Scientist: The target is a HEAT repeat domain-containing protein from Planctomycetia, and the binder is a 72-residue minibinder. Here are the two starting sequences.
Target: MWTPFPDQKKVAREQAAYGATADQRMKTLAAEAKAAKAGSPQQQTEFTRGLAGRVLEEHDPRVRARIVETAAEFDTPAAAAVCRGCLEDPEPRVRMTACAAWGERGGPEAVKMLSARYHADRDLDVRLRALRELGNLGDGAAIPVLARALEDPDPAVQYRAVAALKKVSGRDLGDDVNKWRAWAADPGSADEPWSIAEAFRTLF
Starting binder: MSPEEVLEILEKYVKENKEEIKKYIKENDLDPDDEAPKIISPIFSKRFDESEEELRKRTRRFTIEFNLILAD

Here is the predicted structure of the unmutated complex.
């Protein structure tokens, strides 16, 4: 498996040029985040816009993941931009962190972002994290993607989808994947009334 | 054209057209979260000589910068 970590000589030259180690950058970040949380909305916006620039220039995936976690603590457009963009981070662990960030943020946007990530990502751990976060959101809008995950060839994905479906549907059909597939195939079992109403509205 | 050159062109286009893009979204009652991928989706297609890592880096950069510009 290829790793995105840079070679150690390159890392040492960059740290010398910038004067801080990865551990120091994360410590400084934590202190800055604490101060920004206590600050005004303008101070929070300025801080999170700074995070956007920092994540794009940061070579260490551990620090990038920490930046995403930090951004998830704020309700600013810049924080959302960081969390959205880092769903495309080269490092799977950072993409998993971005999934968790959307799980923390919640709302219809989180369902959209996590569903798209499940569909798009080839990394098993990222797909599993996206399904976990969809389940934790408890939003019935996730049922279509979770039903599709029941058909995933990987049993770990199928089982994760069952666990998530229990949470979002409020049903307990047990752990039998075939029972959940039968339930999801029932035309009346999908709980997407706005989607169905939208379709009928365009026809009539 | 290199992936970096494509990203530079896209960033410039969004910056130069920010207000027109915002106006179009507002006047047509569109969802900016849905429209950004549609506007730029053909641009994020993997290039023939591009590695998966290179594609992810430019997609991440453009996504962040595009959403920052639209938020202003």
């Amino acid at each position: 498996m290829w790793t995105p970590f840079p070679d150690q000589k390159k890392v040492a030259r960059e740290q010398a040029a910038y004067g801080a180690t990865a551990d120091q950058r994360m410590k400084t970040l934590a202190a800055e985040a604490k101060a920004a949380k206590a600050g005004s909305p303008q101070q929070q916006t300025e801080f999170t816009r700074g995070l956007a620039g920092r994540v794009l220039e940061e070579h260490d995936p551990r620090v990038r993941a920490r930046i995403v976690e930090t951004a998830a603590e704020f309700d600013t457009p810049a924080a959302a931009a960081v969390c959205r963009g880092c769903l495309e981070d080269p490092e799977p662990r950072v993409r998993m962190t971005a999934c968790a960030a959307w799980g923390e943020r919640g709302g219809p946007e989180a369902v959209k972002m996590l569903s798209a990530r499940y569909h798009a990502d080839r990394d098993l751990d990222v797909r599993l994290r996206a399904l976990r976060e969809l389940g934790n959101l408890g939003d019935g809008a996730a049922i279509p993607v979770l039903a599709r995950a029941l058909e995933d060839p990987d049993p770990a994905v199928q089982y994760r989808a069952v666990a998530a479906l229990k949470k979002v549907s409020g049903r307990d059909l047990g752990d039998d994947v075939n029972k959940w597939r039968a339930w999801a195939a029932d035309p009346g079992s999908a709980d997407e009334p706005w989607s169905i109403a939208e379709a009928f509205r365009t026809l009539f | 054209m290199s992936p970096e050159e494509v990203l530079e062109i896209l960033e410039k286009y969004v910056k130069e057209n920010k207000e027109e893009i915002k106006k179009y979204i507002k006047e047509n009652d569109l969802d900016p979260d849905d429209e950004a991928p549609k506007i730029i989706s053909p641009i994020f297609s993997k290039r023939f000589d591009e590695s998966e890592e290179e594609l992810r880096k430019r997609t991440r950069r453009f996504t962040i910068e595009f959403n920052l510009i639209l938020a202003d």
How does the starting design sit?

Colleague: Mostly through its long third helix. At one end, binder R56 and R60 meet an acidic patch on the target, E88 and D89, beside target P90. Further along, binder I64, L68 and A71 lie on small, apolar target residues such as A52, A78, A81 and P77. Nearer the start of the chain, binder D31 and D33 form salt bridges with target K112 and R84, and at the far end binder D72 pairs with target R49. All of this, structures and outcomes alike, is a model's prediction that no experiment has tested.

Scientist: Take R56->V first. Binder R56 has a salt bridge with target E88 and packs on D89, P90 and R95. Does the edit make the predicted association less stable?

Colleague: Yes, it is predicted to become less stable, so the parent sequence stays as it is. The model finds no placement it trusts for this candidate, so there are no new contacts to read. Valine has no charge to offer the acidic patch, which probably hurts.

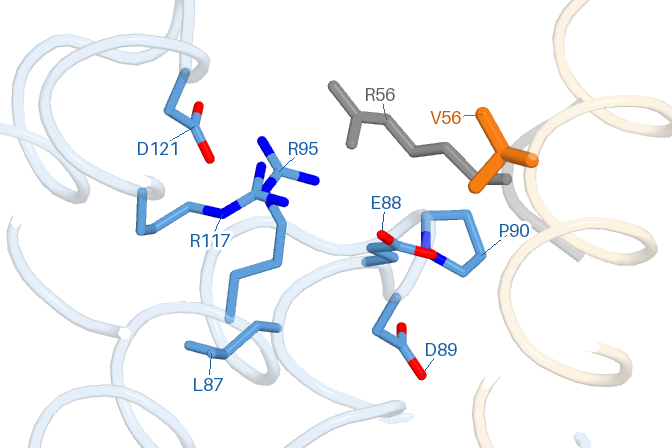
Binder R56->V, with the old side chain in gray, the new one in orange and target residues including E88, D89, P90 and R95 in blue. The close-ups each come from a single predicted structure, whose polar contacts are dashed; the description keeps to bonds found in a majority of the models.

Scientist: Next is L68->E. Binder L68 packs on target R49, A78 and A81. Is the predicted effect on affinity positive, negative or null?

Colleague: Negative, by the model's estimate, and the edit is dropped. Again the binder has no dependable position. Glutamate could in principle pair with target R49, but a charged group suits the neighboring alanines poorly, which is the likelier explanation.

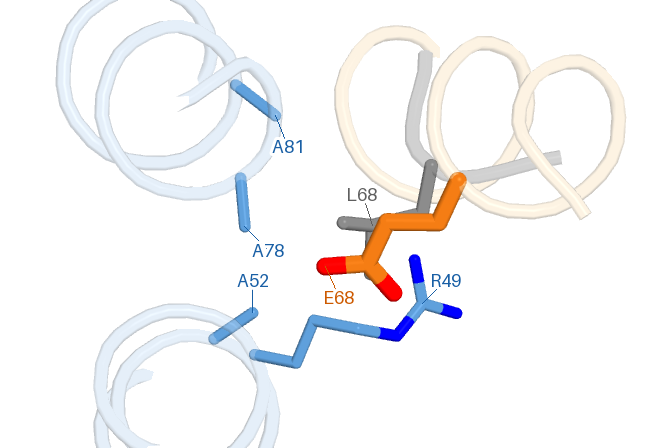
Binder L68->E, laid onto the earlier design's pose, with target R49, A52, A78 and A81.

Scientist: What about I64->L? Binder I64 packs on target A52, L56, V82 and G85. Is predicted binding diminished in this variant?

Colleague: Yes, diminished, so the parent sequence keeps I64. The variant's pose is too uncertain to interpret. Both side chains are apolar and equal in size, so the difference may lie in their branching, but the contacts can't show that.

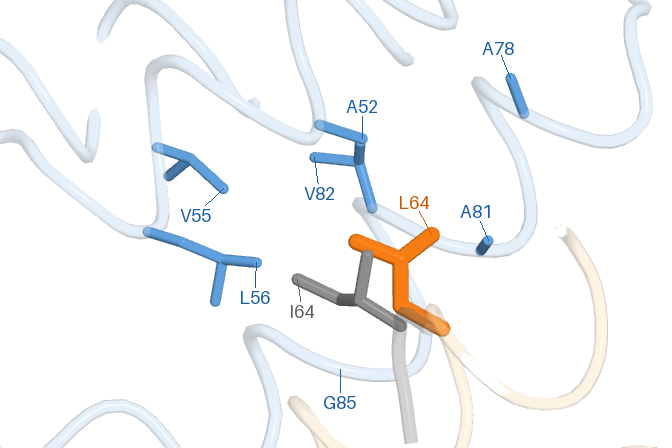
Binder I64->L, laid onto the earlier design's pose, with target residues including A52, L56, V82 and G85.

Scientist: Back to position 56 with R56->K, which keeps the positive charge. The arginine has the same contacts as before: target E88, D89, P90 and R95. Does this edit make the modelled complex less stable?

Colleague: Yes, less stable in the prediction, and R56 remains. The model can't place this candidate reliably either. Positive charge alone seems not to be enough here; arginine's larger, flatter end group may matter.

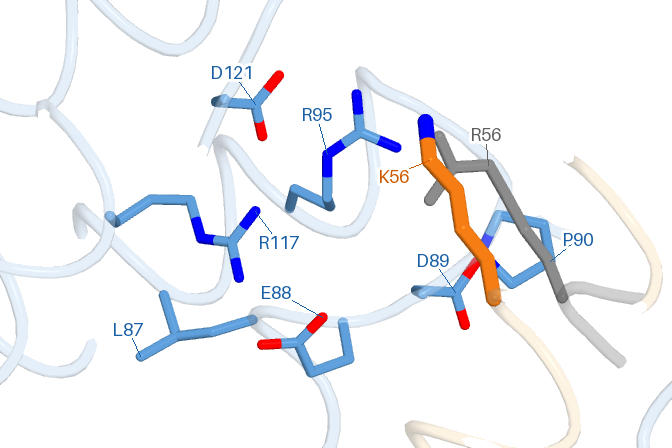
Binder R56->K, with target residues including E88, D89, P90 and R95.

Scientist: Now N67->L. Binder N67 packs only on target A81. Is the expected effect on affinity positive, negative or null?

Colleague: Positive, as predicted, and this candidate becomes the parent sequence. L67 packs on target A81 and also R84. The whole pose shifts a little, and neighboring binder L68 loses its contact with A81. A larger apolar side chain probably covers this surface better than a polar asparagine.

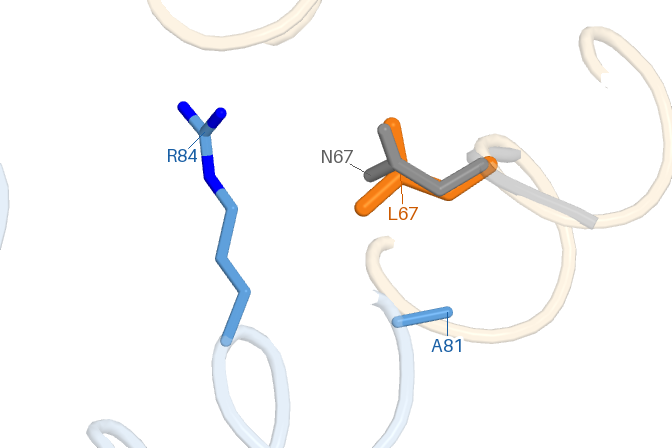
Binder N67->L, with target A81 and R84.

Scientist: On that new parent, consider R56->E. Binder R56 now has salt bridges with both target E88 and D121, and still packs on D89, P90 and R95. Is predicted binding diminished?

Colleague: Yes, it is diminished, and the edit isn't kept. No trustworthy pose emerges. The likely trouble is a negative charge brought towards target E88, D89 and D121, which are negative themselves.

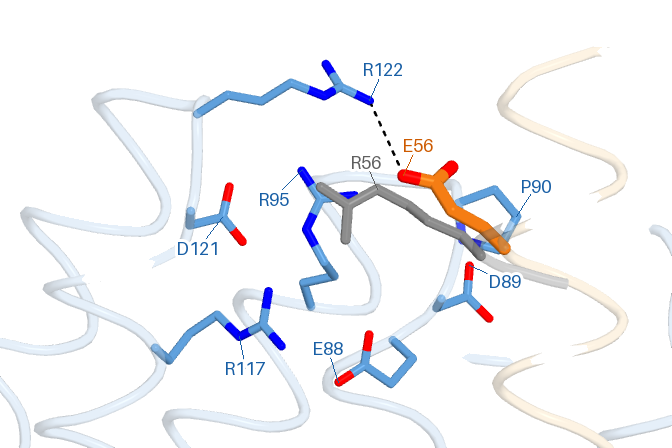
Binder R56->E, with target residues including E88, D89, P90 and D121.

Scientist: Then K57->I. Binder K57 packs on target P90 and nothing else. Does losing the lysine make the predicted association less stable?

Colleague: No, its computed stability is about the same, so the parent sequence doesn't change. I57 packs on P90 just as K57 does. The lysine's charge has no partner on the target, which may be why its loss costs little.

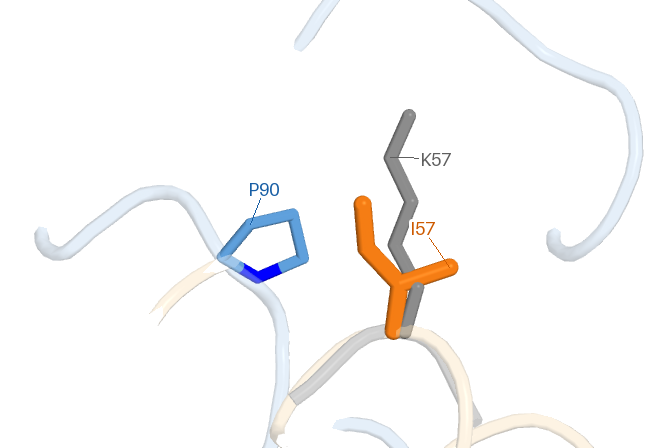
Binder K57->I, with target P90.

Scientist: And R60->M? Binder R60 has a salt bridge with target D89 and packs on L56, G85, C86 and E88, but it also sits near target R64, a like charge. Is the predicted effect on affinity positive, negative or null?

Colleague: Positive in the model, so M60 joins L67 in the parent sequence. M60 packs on target V55, L56, E88 and D89. The gain comes even though the salt bridge with D89 goes, along with those from binder D33 to target R84 and from binder R56 to target E88. Perhaps an uncharged, flexible side chain suits target V55 and L56 better and avoids the repulsion from R64.

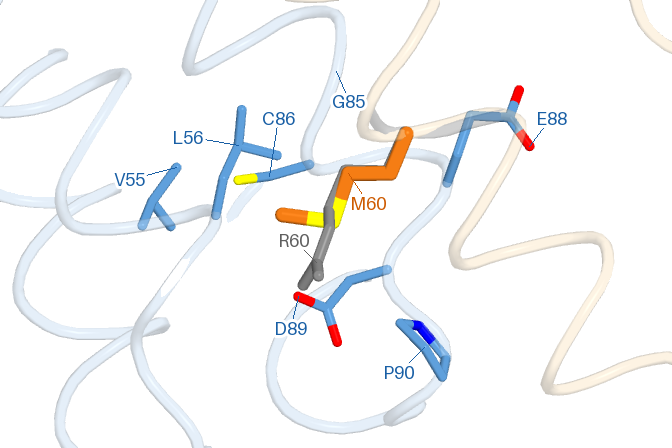
Binder R60->M, with target residues including V55, L56, E88 and D89.

Scientist: Next, D34->L. Binder D34 has a salt bridge with target K112. Is predicted binding diminished?

Colleague: Yes, diminished, and D34 stays. L34 packs on target M113 instead. Elsewhere, the salt bridge from binder E52 to target R122 disappears, and so does the packing of binder R56 on target R95. One apolar contact may not repay those losses.

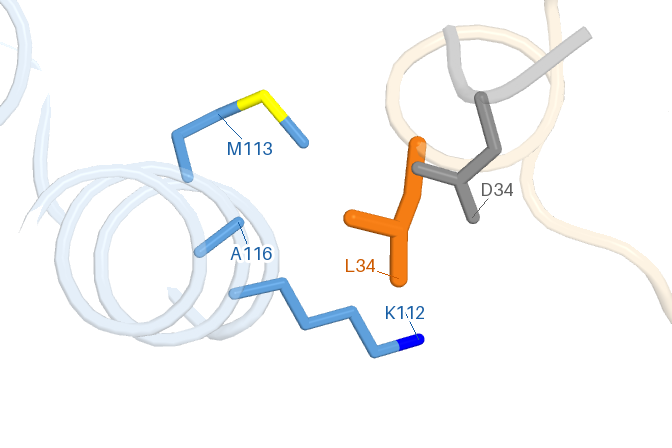
Binder D34->L, with target K112, M113 and A116.

Scientist: Try the other kind of change at 64, I64->Y. In the current parent, binder I64 packs on target L56 and G85. Does tyrosine make the modelled association less stable?

Colleague: Yes, much less stable by prediction, so I64 is retained. The model gives no pose worth reading. A bulky aromatic ring with a polar hydroxyl is probably too large for the space isoleucine fills.

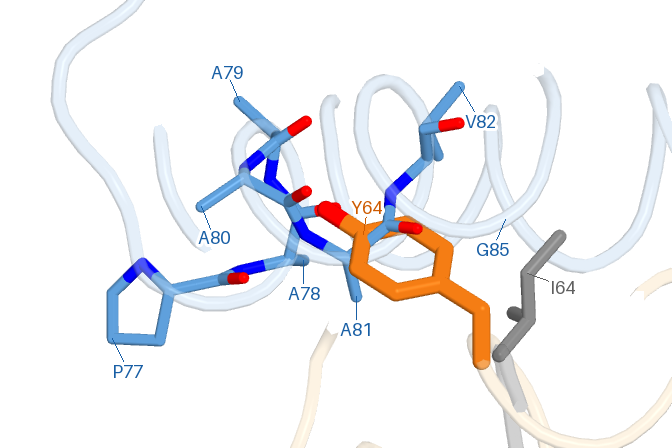
Binder I64->Y, laid onto the earlier design's pose, with target residues including A78, A81, V82 and G85.

Scientist: And L68->R? Binder L68 now packs on target A78 and A81. Is the predicted effect on affinity positive, negative or null?

Colleague: Negative, and strongly so in the prediction; L68 stays. The binder's position is again unresolved. Arginine would bring a long, charged group to small apolar residues, with target R49 nearby as a like charge.

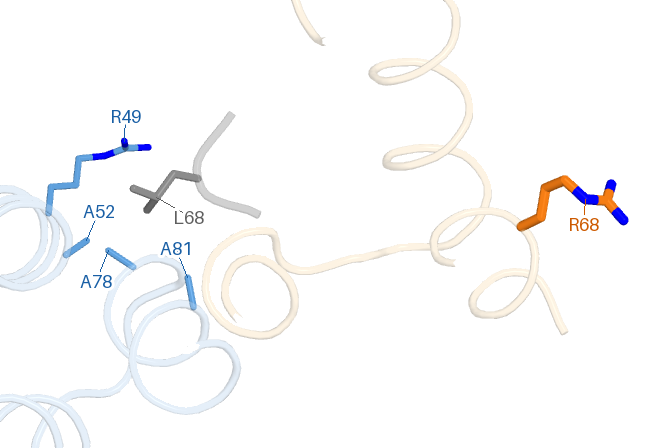
Binder L68->R, laid onto the earlier design's pose, with target R49, A52, A78 and A81.

Scientist: Now D33->M. In this parent, binder D33 packs on target R84, and its backbone hydrogen-bonds to R84. Is predicted binding diminished in the variant?

Colleague: No, it is greatly enhanced in the model, and M33 enters the parent sequence with L67 and M60. M33 packs on target A80, R84, W102, E109 and M113, and the backbone hydrogen bond remains. A long apolar side chain likely suits W102 and M113 far better than a short, charged one.

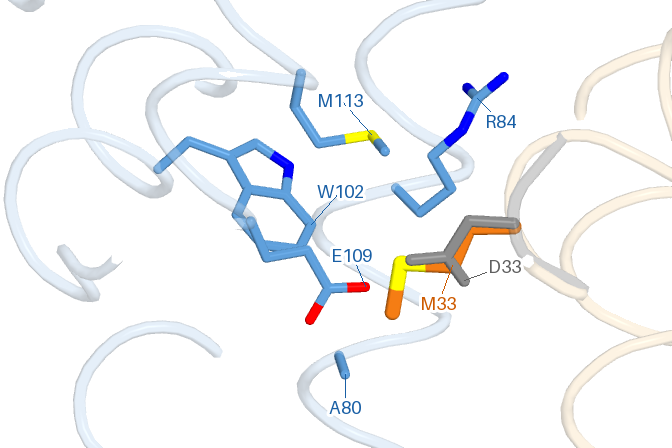
Binder D33->M, with target A80, R84, W102, E109 and M113.

Scientist: What does P37->A do? Binder P37 only just reaches target R84 and E88. Does the edit make the predicted complex less stable?

Colleague: Yes, less stable, so P37 is kept. A37 still grazes R84 but no longer E88. So small a change in contact hardly explains the result; the loss of proline's rigidity is one possibility.

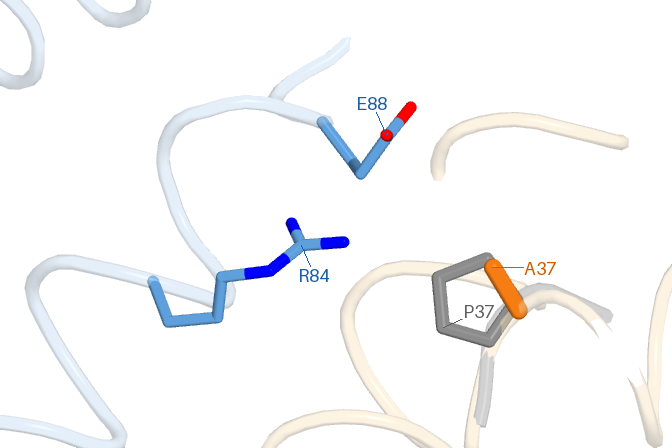
Binder P37->A, with target R84 and E88.

Scientist: Position 34 again, this time D34->V on the M33 parent. Binder D34 still has its salt bridge with target K112. Is the predicted effect on affinity positive, negative or null?

Colleague: Null, or close to it, in the prediction, and the parent sequence keeps D34. V34 has only slight contact with target K112 and M113. Binder P37 now packs on target R84 and E88, and binder L68 on A81, while R56 loses R95. Those gains may offset the lost salt bridge.

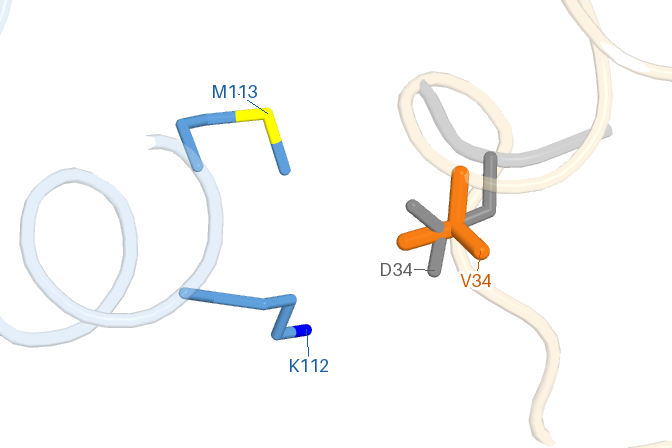
Binder D34->V, with target K112 and M113.

Scientist: And M60->H? Binder M60 packs on target V55, L56, G85, E88 and D89. Is predicted binding diminished?

Colleague: Yes, severely diminished, so M60 stays. No reliable placement comes out. Histidine is more polar and less flexible than methionine, which probably serves target V55 and L56 poorly.

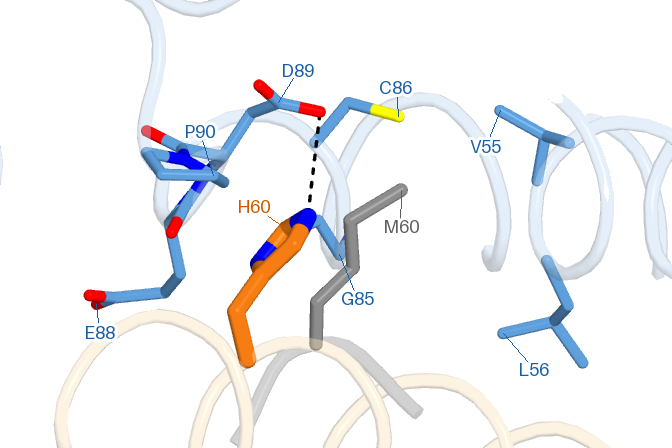
Binder M60->H, with target residues including V55, L56, G85, E88 and D89.

Scientist: So which design stands at the end?

Colleague: The one carrying N67->L/R60->M/D33->M, predicted to bind far better than the starting design.
Final binder: MSPEEVLEILEKYVKENKEEIKKYIKENDLDPMDEAPKIISPIFSKRFDESEEELRKRTMRFTIEFLLILAD

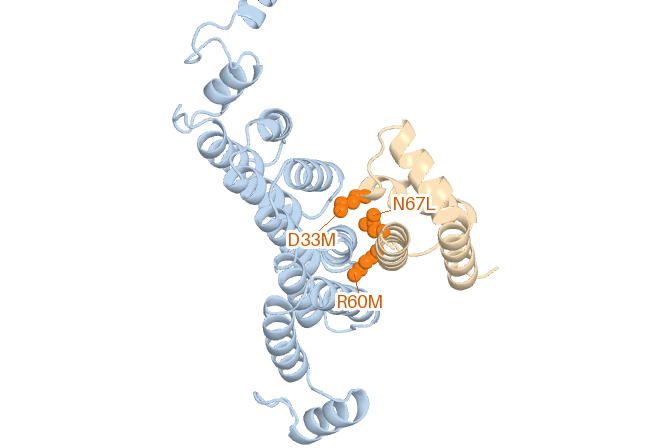
The whole final complex, with the target in pale blue, the binder in pale orange and the side chains that differ from the start as orange spheres.

Scientist: What does this target want from a binder, then?

Colleague: The predictions favor apolar side chains along the middle of the third helix. Leucine does well at 67 and is worth keeping at 68, where both charged replacements fail against the target's alanines. Isoleucine is best at 64, since even leucine is worse. Position 60 favors methionine over arginine or histidine, beside target V55 and L56. The largest single gain is methionine at 33, near target W102 and M113.

Charge still has a place. Arginine is favored at 56, by target D89 and P90, and valine, lysine and glutamate all do worse. Its salt bridge with E88 can't be the whole reason, because the final design lacks it. Binder D31, E52 and D72 pair with target K112, R122 and R49, though no edit tests them.

Some positions teach less. Position 57 tolerates isoleucine. At 34, leucine is worse and valine is neutral, but on different parents, so the value of that aspartate is unsettled. Proline is favored at 37 for reasons the contacts don't reveal. Above all, the predictions advise against putting charge on the alanine surface, bulk at 64, or negative charge by the target's acidic patch.